Shaping a minibinder against a bacterial HIT domain protein

The starting design was a 73-residue minibinder that set a helix and a strand against its target, a bacterial HIT domain-containing protein. Every structure and outcome described here came from computer prediction, and none was measured at the bench.

Target sequence: MDDFYCEQVLSKKTDVNIVAETADAMAFHHTKPFWPVHIVVIPKVHVPSLTSLADYDVTIVHKVLALVTQVAKQIETEHGACRVLTNLGNYQDSKHLHFHVNYGDPLA

Starting design: MTLAERFFRTQLIGTEALQEAARNGFGNDTLIFEIKDGKSSVGYSVPPKPLTEEERAEFKRIFDETVARAAAQ

Computed backbone of the complex, before any changes:
């Protein structure tokens, strides 16, 4: 799956529960959560990863991280902490930059 | 600086450190940020495979040096 987020989420082919949205980024509940609180934050344009930005406008990273920060602050306020993860290279299951914003112990 | 502003800056610093590590051949990892008890932090997972102990040490050196440099600005 090369870009699930462009092909399914941003195209509206898969409905997601939107948490927050800006002009440049979207935050939504993960459809198959790994943690009790599991939100995904993505840029609305295709950017493959933090380490593959040579052909992309790096300011998109700042805009996505601003939304990540907003969601993470909400989770910290509600739960006392928040973890944010982003996978690189072969650890990505989709080659669209995405952040996992989460709280709690992993679900089985 | 507010906690949110510190967390945002921590994310930018960690991103720069990971990009520097990737320029040195270390592009397969997970970048991790945490906000807890009024503090923010950045790290990475211990890369599992295929890194050797020597490669892990080099990645750590690059990452930590870049974080220190960026935080001093």

The binder's first strand ran along a strand of the target, with Asp29, Leu31, Phe33 and Ile35 making backbone hydrogen bonds to target Leu88, Thr86, Val84 and Cys82, respectively. The binder's first helix laid Phe7, Phe8, Gln11 and Leu12 against a target helix, from His62 to Ala72. Farther along, binder Thr15, Leu18, Gln19 and Ala22 met the target loop carrying Leu50 and Thr51. Each trial mutated the best binder so far, called the parent sequence, and was compared with it.

Trial 1. Against the target, Leu3Arg/Lys36Arg made for a worse predicted binder. In the parent sequence, helix residue Leu3 had grazed target Glu76, and strand residue Lys36 had rested on target Ala81. The variant could not be placed reliably, so there was no telling whether either arginine found a partner, or which did the harm.

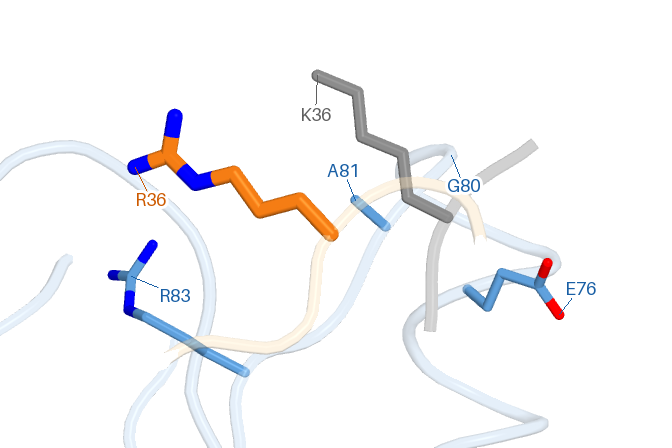
Lys36Arg overlaid on the parent's pose near target Glu76, Ala81 and Arg83, with the old side chain gray, the new one orange and target residues blue. In every panel, a dashed line is a polar contact in that particular model; a bond that most other predictions lack is treated as absent in the text.

Trial 2. For Leu31Glu/Phe33Leu, binding was expected to be weaker than the parent sequence's. Both positions had paired with the target strand, and Phe33 had also leaned on target Val84. No dependable pose emerged. A charge in a greasy stretch and the loss of a ring were both plausible costs.

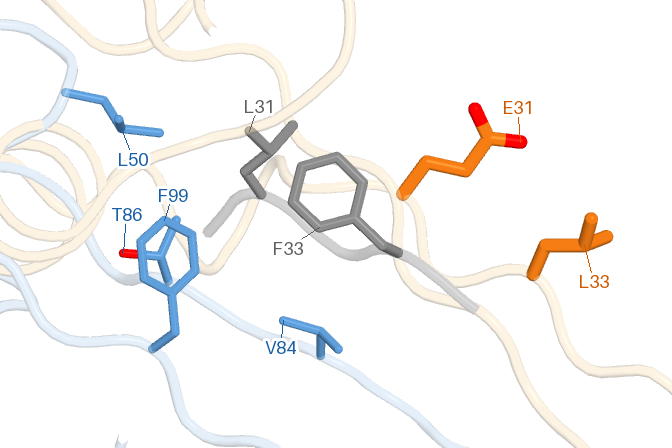
Leu31Glu/Phe33Leu overlaid on the parent's pose, with target Leu50, Val84, Thr86 and Phe99.

Trial 3. The Ile35Leu variant's predicted affinity sank below the parent sequence's. Near the end of the binder strand, Ile35 had nestled against target Glu76 and Cys82, whereas the variant's placement was uncertain. Leucine matches isoleucine in size but branches farther from the backbone, which suggested that shape mattered here.

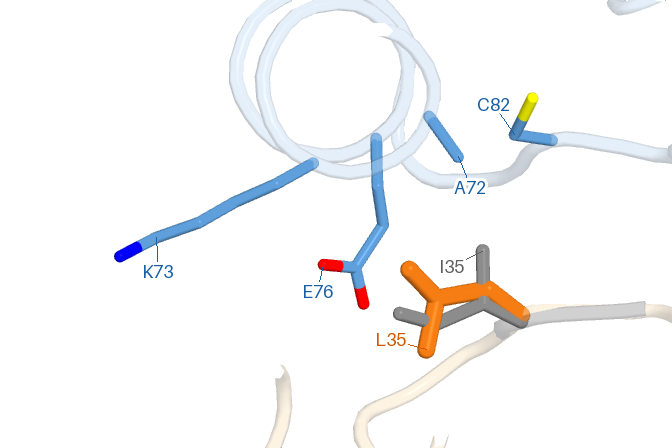
Ile35Leu beside target Ala72, Lys73, Glu76 and Cys82.

Trial 4. Gln11Ser/Ile35Val made for a poorer binder in the prediction. Helix residue Gln11 had touched target Leu65 and hydrogen-bonded to target Thr69. Both mutations shortened a contacting side chain and may have left it out of reach, though no trustworthy structure was available to confirm that.

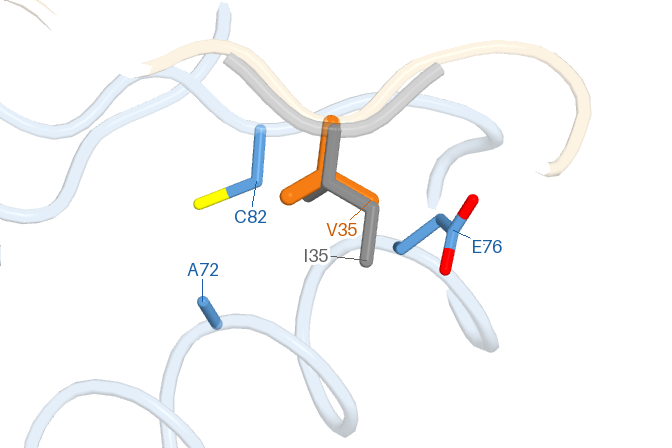
Ile35Val with target Ala72, Glu76 and Cys82.

Trial 5. For Phe8Ala/Thr30Tyr, expected binding fell short of the parent sequence's. Binder Phe8 had covered His62, Leu65 and Ala66 on the target helix, while Thr30 had met target Leu85 and hydrogen-bonded to target Asn87. The variant found no clear position. Stripping a broad hydrophobic contact or crowding the strand could each have been responsible.

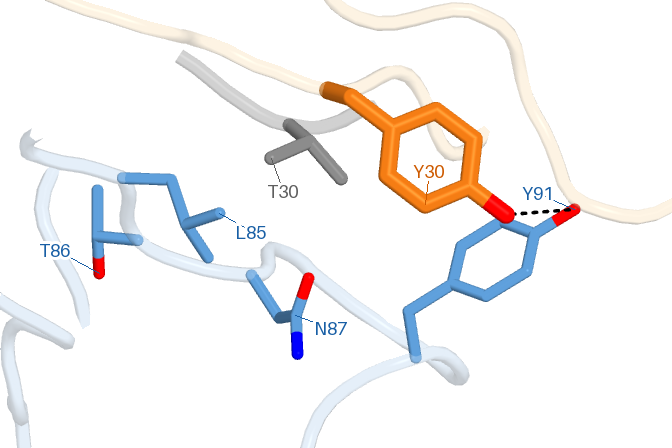
Thr30Tyr among target Leu85, Thr86, Asn87 and Tyr91.

Trial 6. With Ile32Val/Phe33Met, computed affinity dropped below the parent sequence's. Binder Ile32 had only skimmed target Arg83, Val84 and Leu85, next to Phe33's contact with Val84. Both replacements kept the strand hydrophobic, and with the pose unresolved, the contacts offered no explanation.

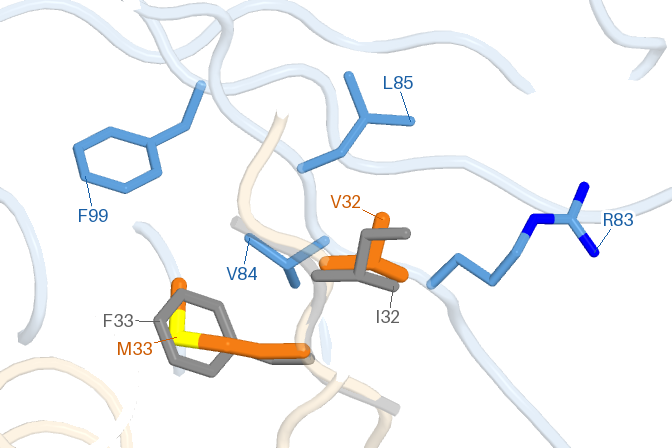
Ile32Val/Phe33Met with target Arg83, Val84, Leu85 and Phe99.

Trial 7. Ile32Leu/Lys36Arg gave a worse modelled binder. These conservative swaps altered strand residues lying along the target's Ala81 to Leu85 stretch, and left the docking in doubt. Leucine favors strands less than isoleucine does, but the arginine could equally have been the cause.

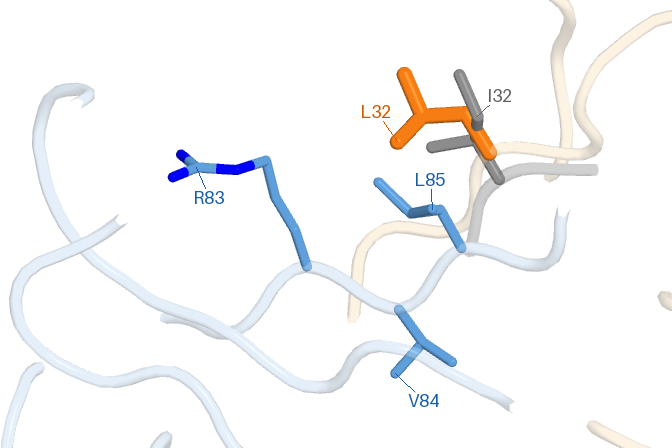
Ile32Leu alongside target Arg83, Val84 and Leu85.

Trial 8. The Phe7Leu/Lys49Thr variant was expected to bind more weakly than the parent sequence. Binder Phe7 had bridged Thr69 and Ala72 on the target helix and Val84 on the target strand, while loop residue Lys49 had no lasting contact. Losing the ring was the likelier cost, although the variant gave no firm pose to inspect.

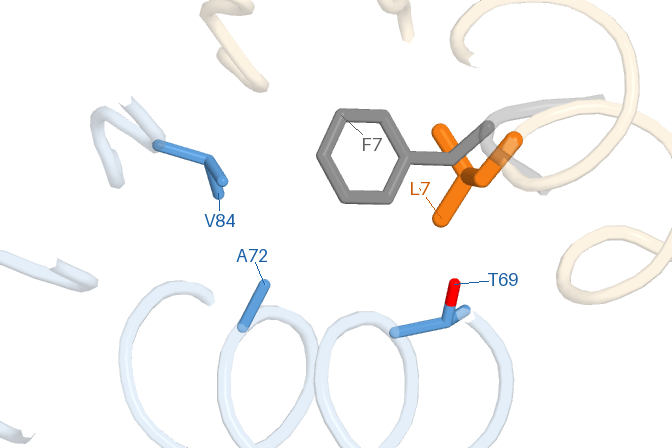
Phe7Leu facing target Thr69, Ala72 and Val84.

Trial 9. Predicted affinity for Leu3Arg/Gly38Tyr came in under the parent sequence's. Binder Leu3 and Gly38 had each brushed target Glu76, and the new contacts could not be established. Glycine permits loop shapes that tyrosine resists, which may have mattered, but the two mutations were not separated.

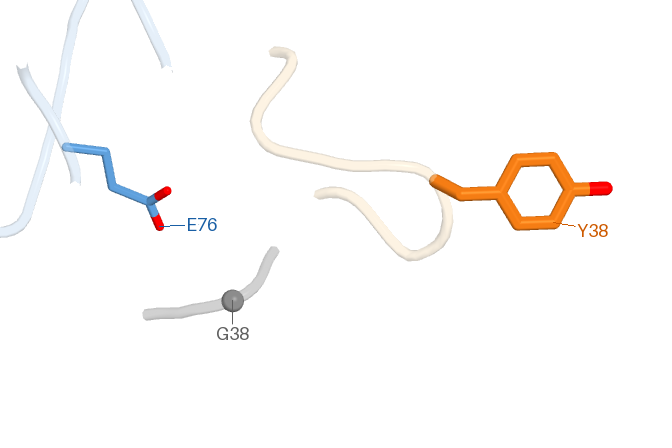
Gly38Tyr overlaid on the parent's pose near target Glu76.

Trial 10. Against the target, Asp29Phe made for a far better predicted binder. At the start of the binder strand, aspartate had offered target Leu88 only a backbone hydrogen bond. Phenylalanine kept that bond and also pressed against the leucine, probably helping to secure this end of the pairing. Elsewhere, binder Gly27 gained a backbone bond to target Gly89, and binder Leu3 settled against target Lys73. This variant became the parent sequence.

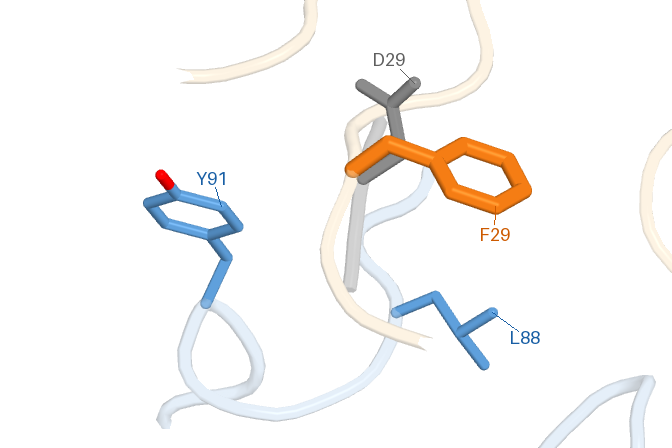
Asp29Phe with target Leu88 and Tyr91.

Trial 11. For Phe29Ala/Pro47Ser, binding was expected to be weaker than the parent sequence's. Alanine held the backbone bond to target Leu88 but gave up the packing, and binder Leu3 lost its contact with target Lys73. In the binder loop, Ser47 traded proline's packing against target Tyr91 for a backbone hydrogen bond. The result fitted a need for reach at position 29, though the loop mutation may have contributed.

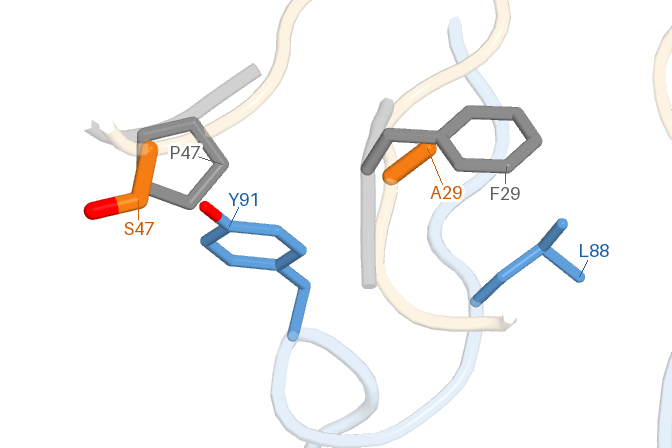
Phe29Ala/Pro47Ser near target Leu88 and Tyr91.

Trial 12. The Leu3Ala/Phe33Met variant's predicted affinity rose above the parent sequence's. Ala3 only grazed target Lys73, while Met33 preserved both the backbone bond and the packing at target Val84. Binder Gln11 now reached target Val68, and the backbones of binder Asp37 and Gly38 bonded to target Glu76. Slimmer side chains may have let the binder settle more closely, but Phe33Met had also been part of the setback in trial 6, so context appeared to matter. Both mutations were carried forward.

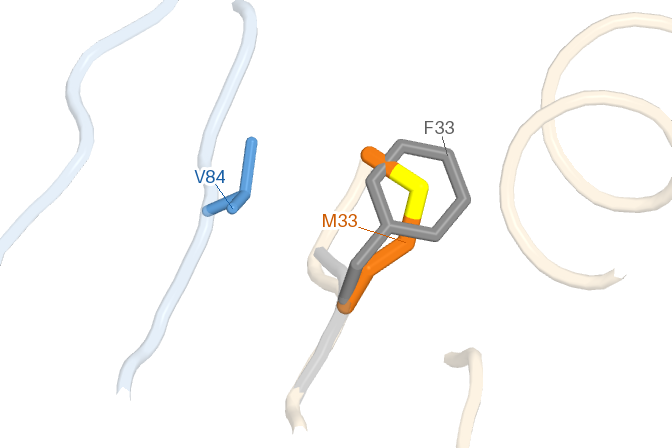
Phe33Met beside target Val84.

Trial 13. Gly27Phe/Leu31Ile made for a far worse modelled binder. Both positions kept their backbone bonds, to target Gly89 and Thr86, but Ile31 lacked the packing that Leu31 by now made against Thr86. Binder Ala22 and Asn28 lost their respective holds on target Thr51 and Asn90, although binder Glu34 picked up target Arg83. Either a stiffer loop or altered branching on the strand could have disturbed the fit.

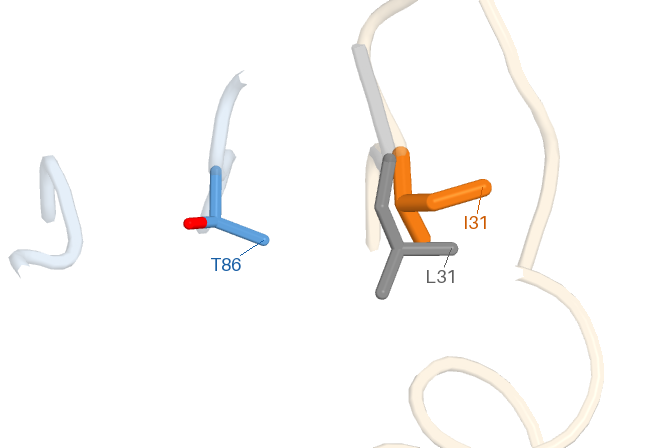
Leu31Ile next to target Thr86.

Trial 14. For Ile35Asn, expected binding was far weaker than the parent sequence's. Isoleucine had lain against target Ala72 and Glu76. Asparagine exchanged that packing for a hydrogen bond to Glu76, while keeping the backbone bond to target Cys82. Binder Glu34 again met target Arg83, and binder Asn28 lost its bond to target Asn90. A polar contact was apparently a poor substitute for a snug hydrophobic one.

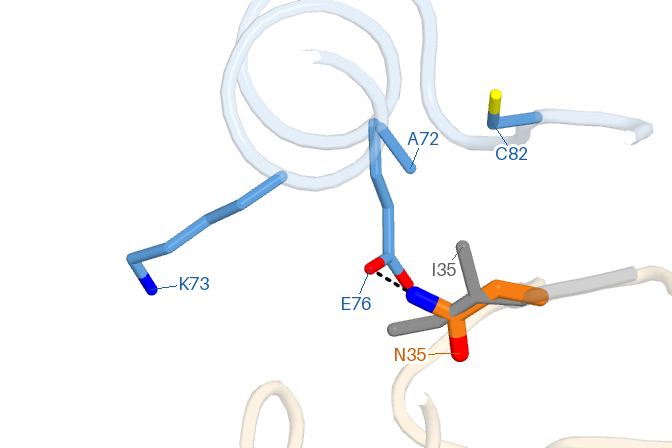
Ile35Asn among target Ala72, Lys73, Glu76 and Cys82.

Trial 15. The Leu31Ser variant's computed affinity sank far below the parent sequence's. Serine retained the backbone bond to target Thr86 but no longer packed against it. The losses spread: binder Leu18 came off target Leu50, Met33 stopped packing against target Val84, and Asn28 lost its bond to target Asn90. Leucine's bulk therefore seemed to support both the helix and the strand.

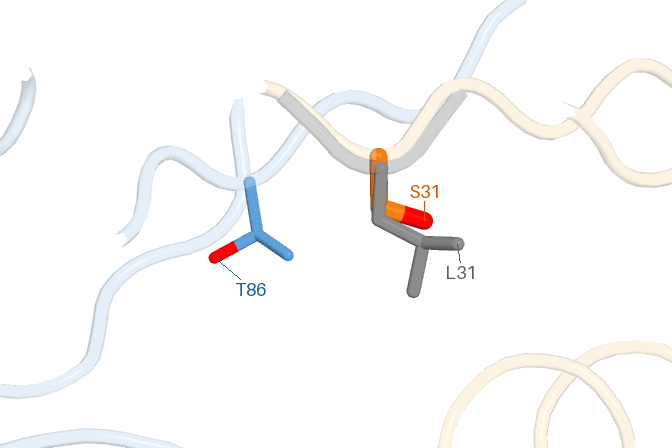
Leu31Ser with target Thr86.

Trial 16. Leu18Arg/Ile32Pro yielded a far worse predicted binder. Helix residue Leu18 had sat against target Leu50 and Leu88, and strand residue Ile32 against target Leu85. No convincing arrangement was found for the variant. Arginine brought a charge toward leucines, and proline lacks the backbone NH used in strand pairing, so either could have been damaging.

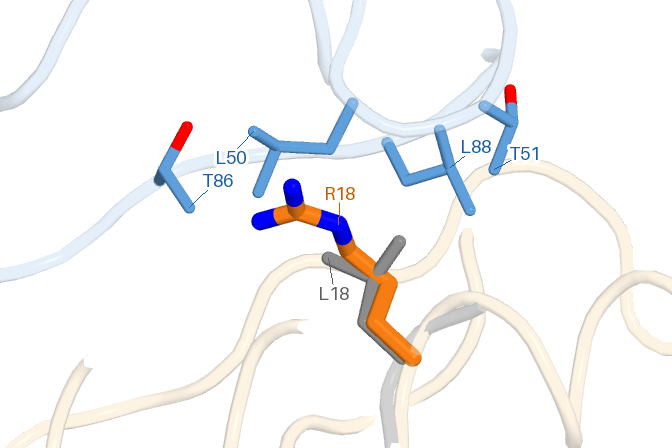
Leu18Arg overlaid on the parent's pose, with target Leu50, Thr51, Thr86 and Leu88.

Trial 17. For Leu18Ala/Pro50Asp, binding was expected to be stronger than the parent sequence's. Ala18 surrendered leucine's packing and only brushed target Thr51 and Leu88. In the binder loop, where Pro50 had made no stable contact, Asp50 formed a hydrogen bond to target Tyr91. That bond may have outweighed the lost packing, or the smaller helix residue may have eased the fit. Both mutations joined the parent sequence.

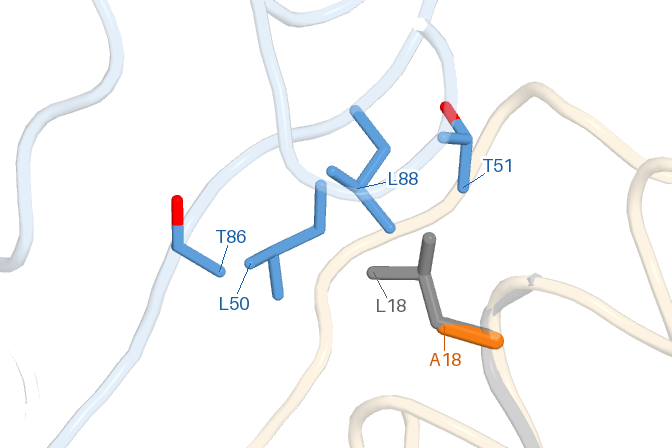
Leu18Ala facing target Leu50, Thr51, Thr86 and Leu88.

Trial 18. The Phe29Glu variant's predicted affinity stayed about level with that of the parent sequence, which was retained. Like phenylalanine, glutamate both bonded to target Leu88 through its backbone and packed against it. Glutamate carries the same charge as the original aspartate but is one carbon longer, so the gain in trial 10 probably owed more to reaching Leu88 than to adding a ring or removing a charge.

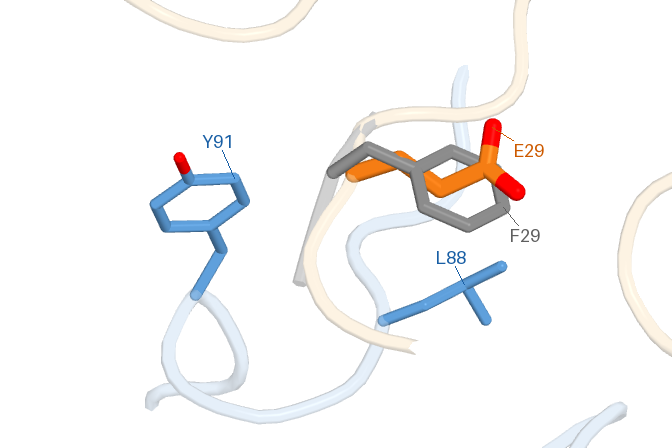
Phe29Glu beside target Leu88 and Tyr91.

The best design overall came from trial 17. It carried Leu3Ala/Leu18Ala/Asp29Phe/Phe33Met/Pro50Asp, had a confidently modelled interface, and was predicted to bind far better than the start.

Final design: MTAAERFFRTQLIGTEAAQEAARNGFGNFTLIMEIKDGKSSVGYSVPPKDLTEEERAEFKRIFDETVARAAAQ

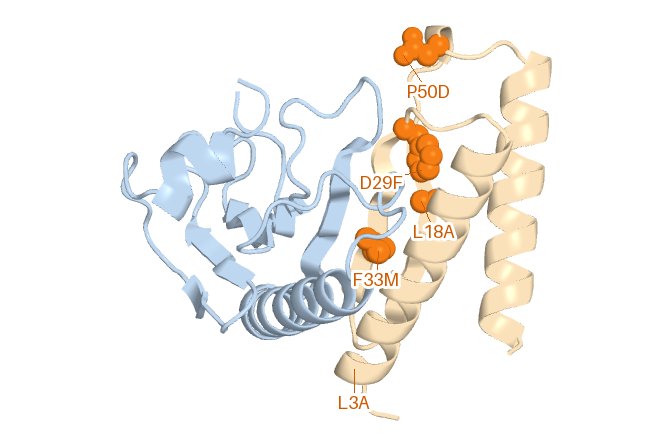
The whole final complex, with the target pale blue, the binder pale orange and the side chains that differ from the start as orange spheres.

Against this target, the predictions favored a binder strand paired with the target's Cys82 to Leu88 stretch and reinforced by side-chain packing, since several much poorer variants kept their backbone bonds at the mutated sites. Binder position 29 did best with a side chain long enough to lie against target Leu88, either phenylalanine or glutamate. Leucine was preferred at 31 and isoleucine at 35, while methionine served at 33 to cover target Val84.

On the binder helix, the favored design kept aromatic rings at 7 and 8 and a hydrogen-bonding glutamine at 11, with alanine sufficing at 3 and 18. A loop aspartate at 50 added a bond to target Tyr91. These preferences, like the one at 33, were less certain because they rested on paired mutations. The predictions argued most directly against a short side chain at 29, a small polar one at 31 or 35, and even the change from isoleucine to leucine at 35. More tentatively, they discouraged a charge at 18 or 31 and a proline within the pairing strand.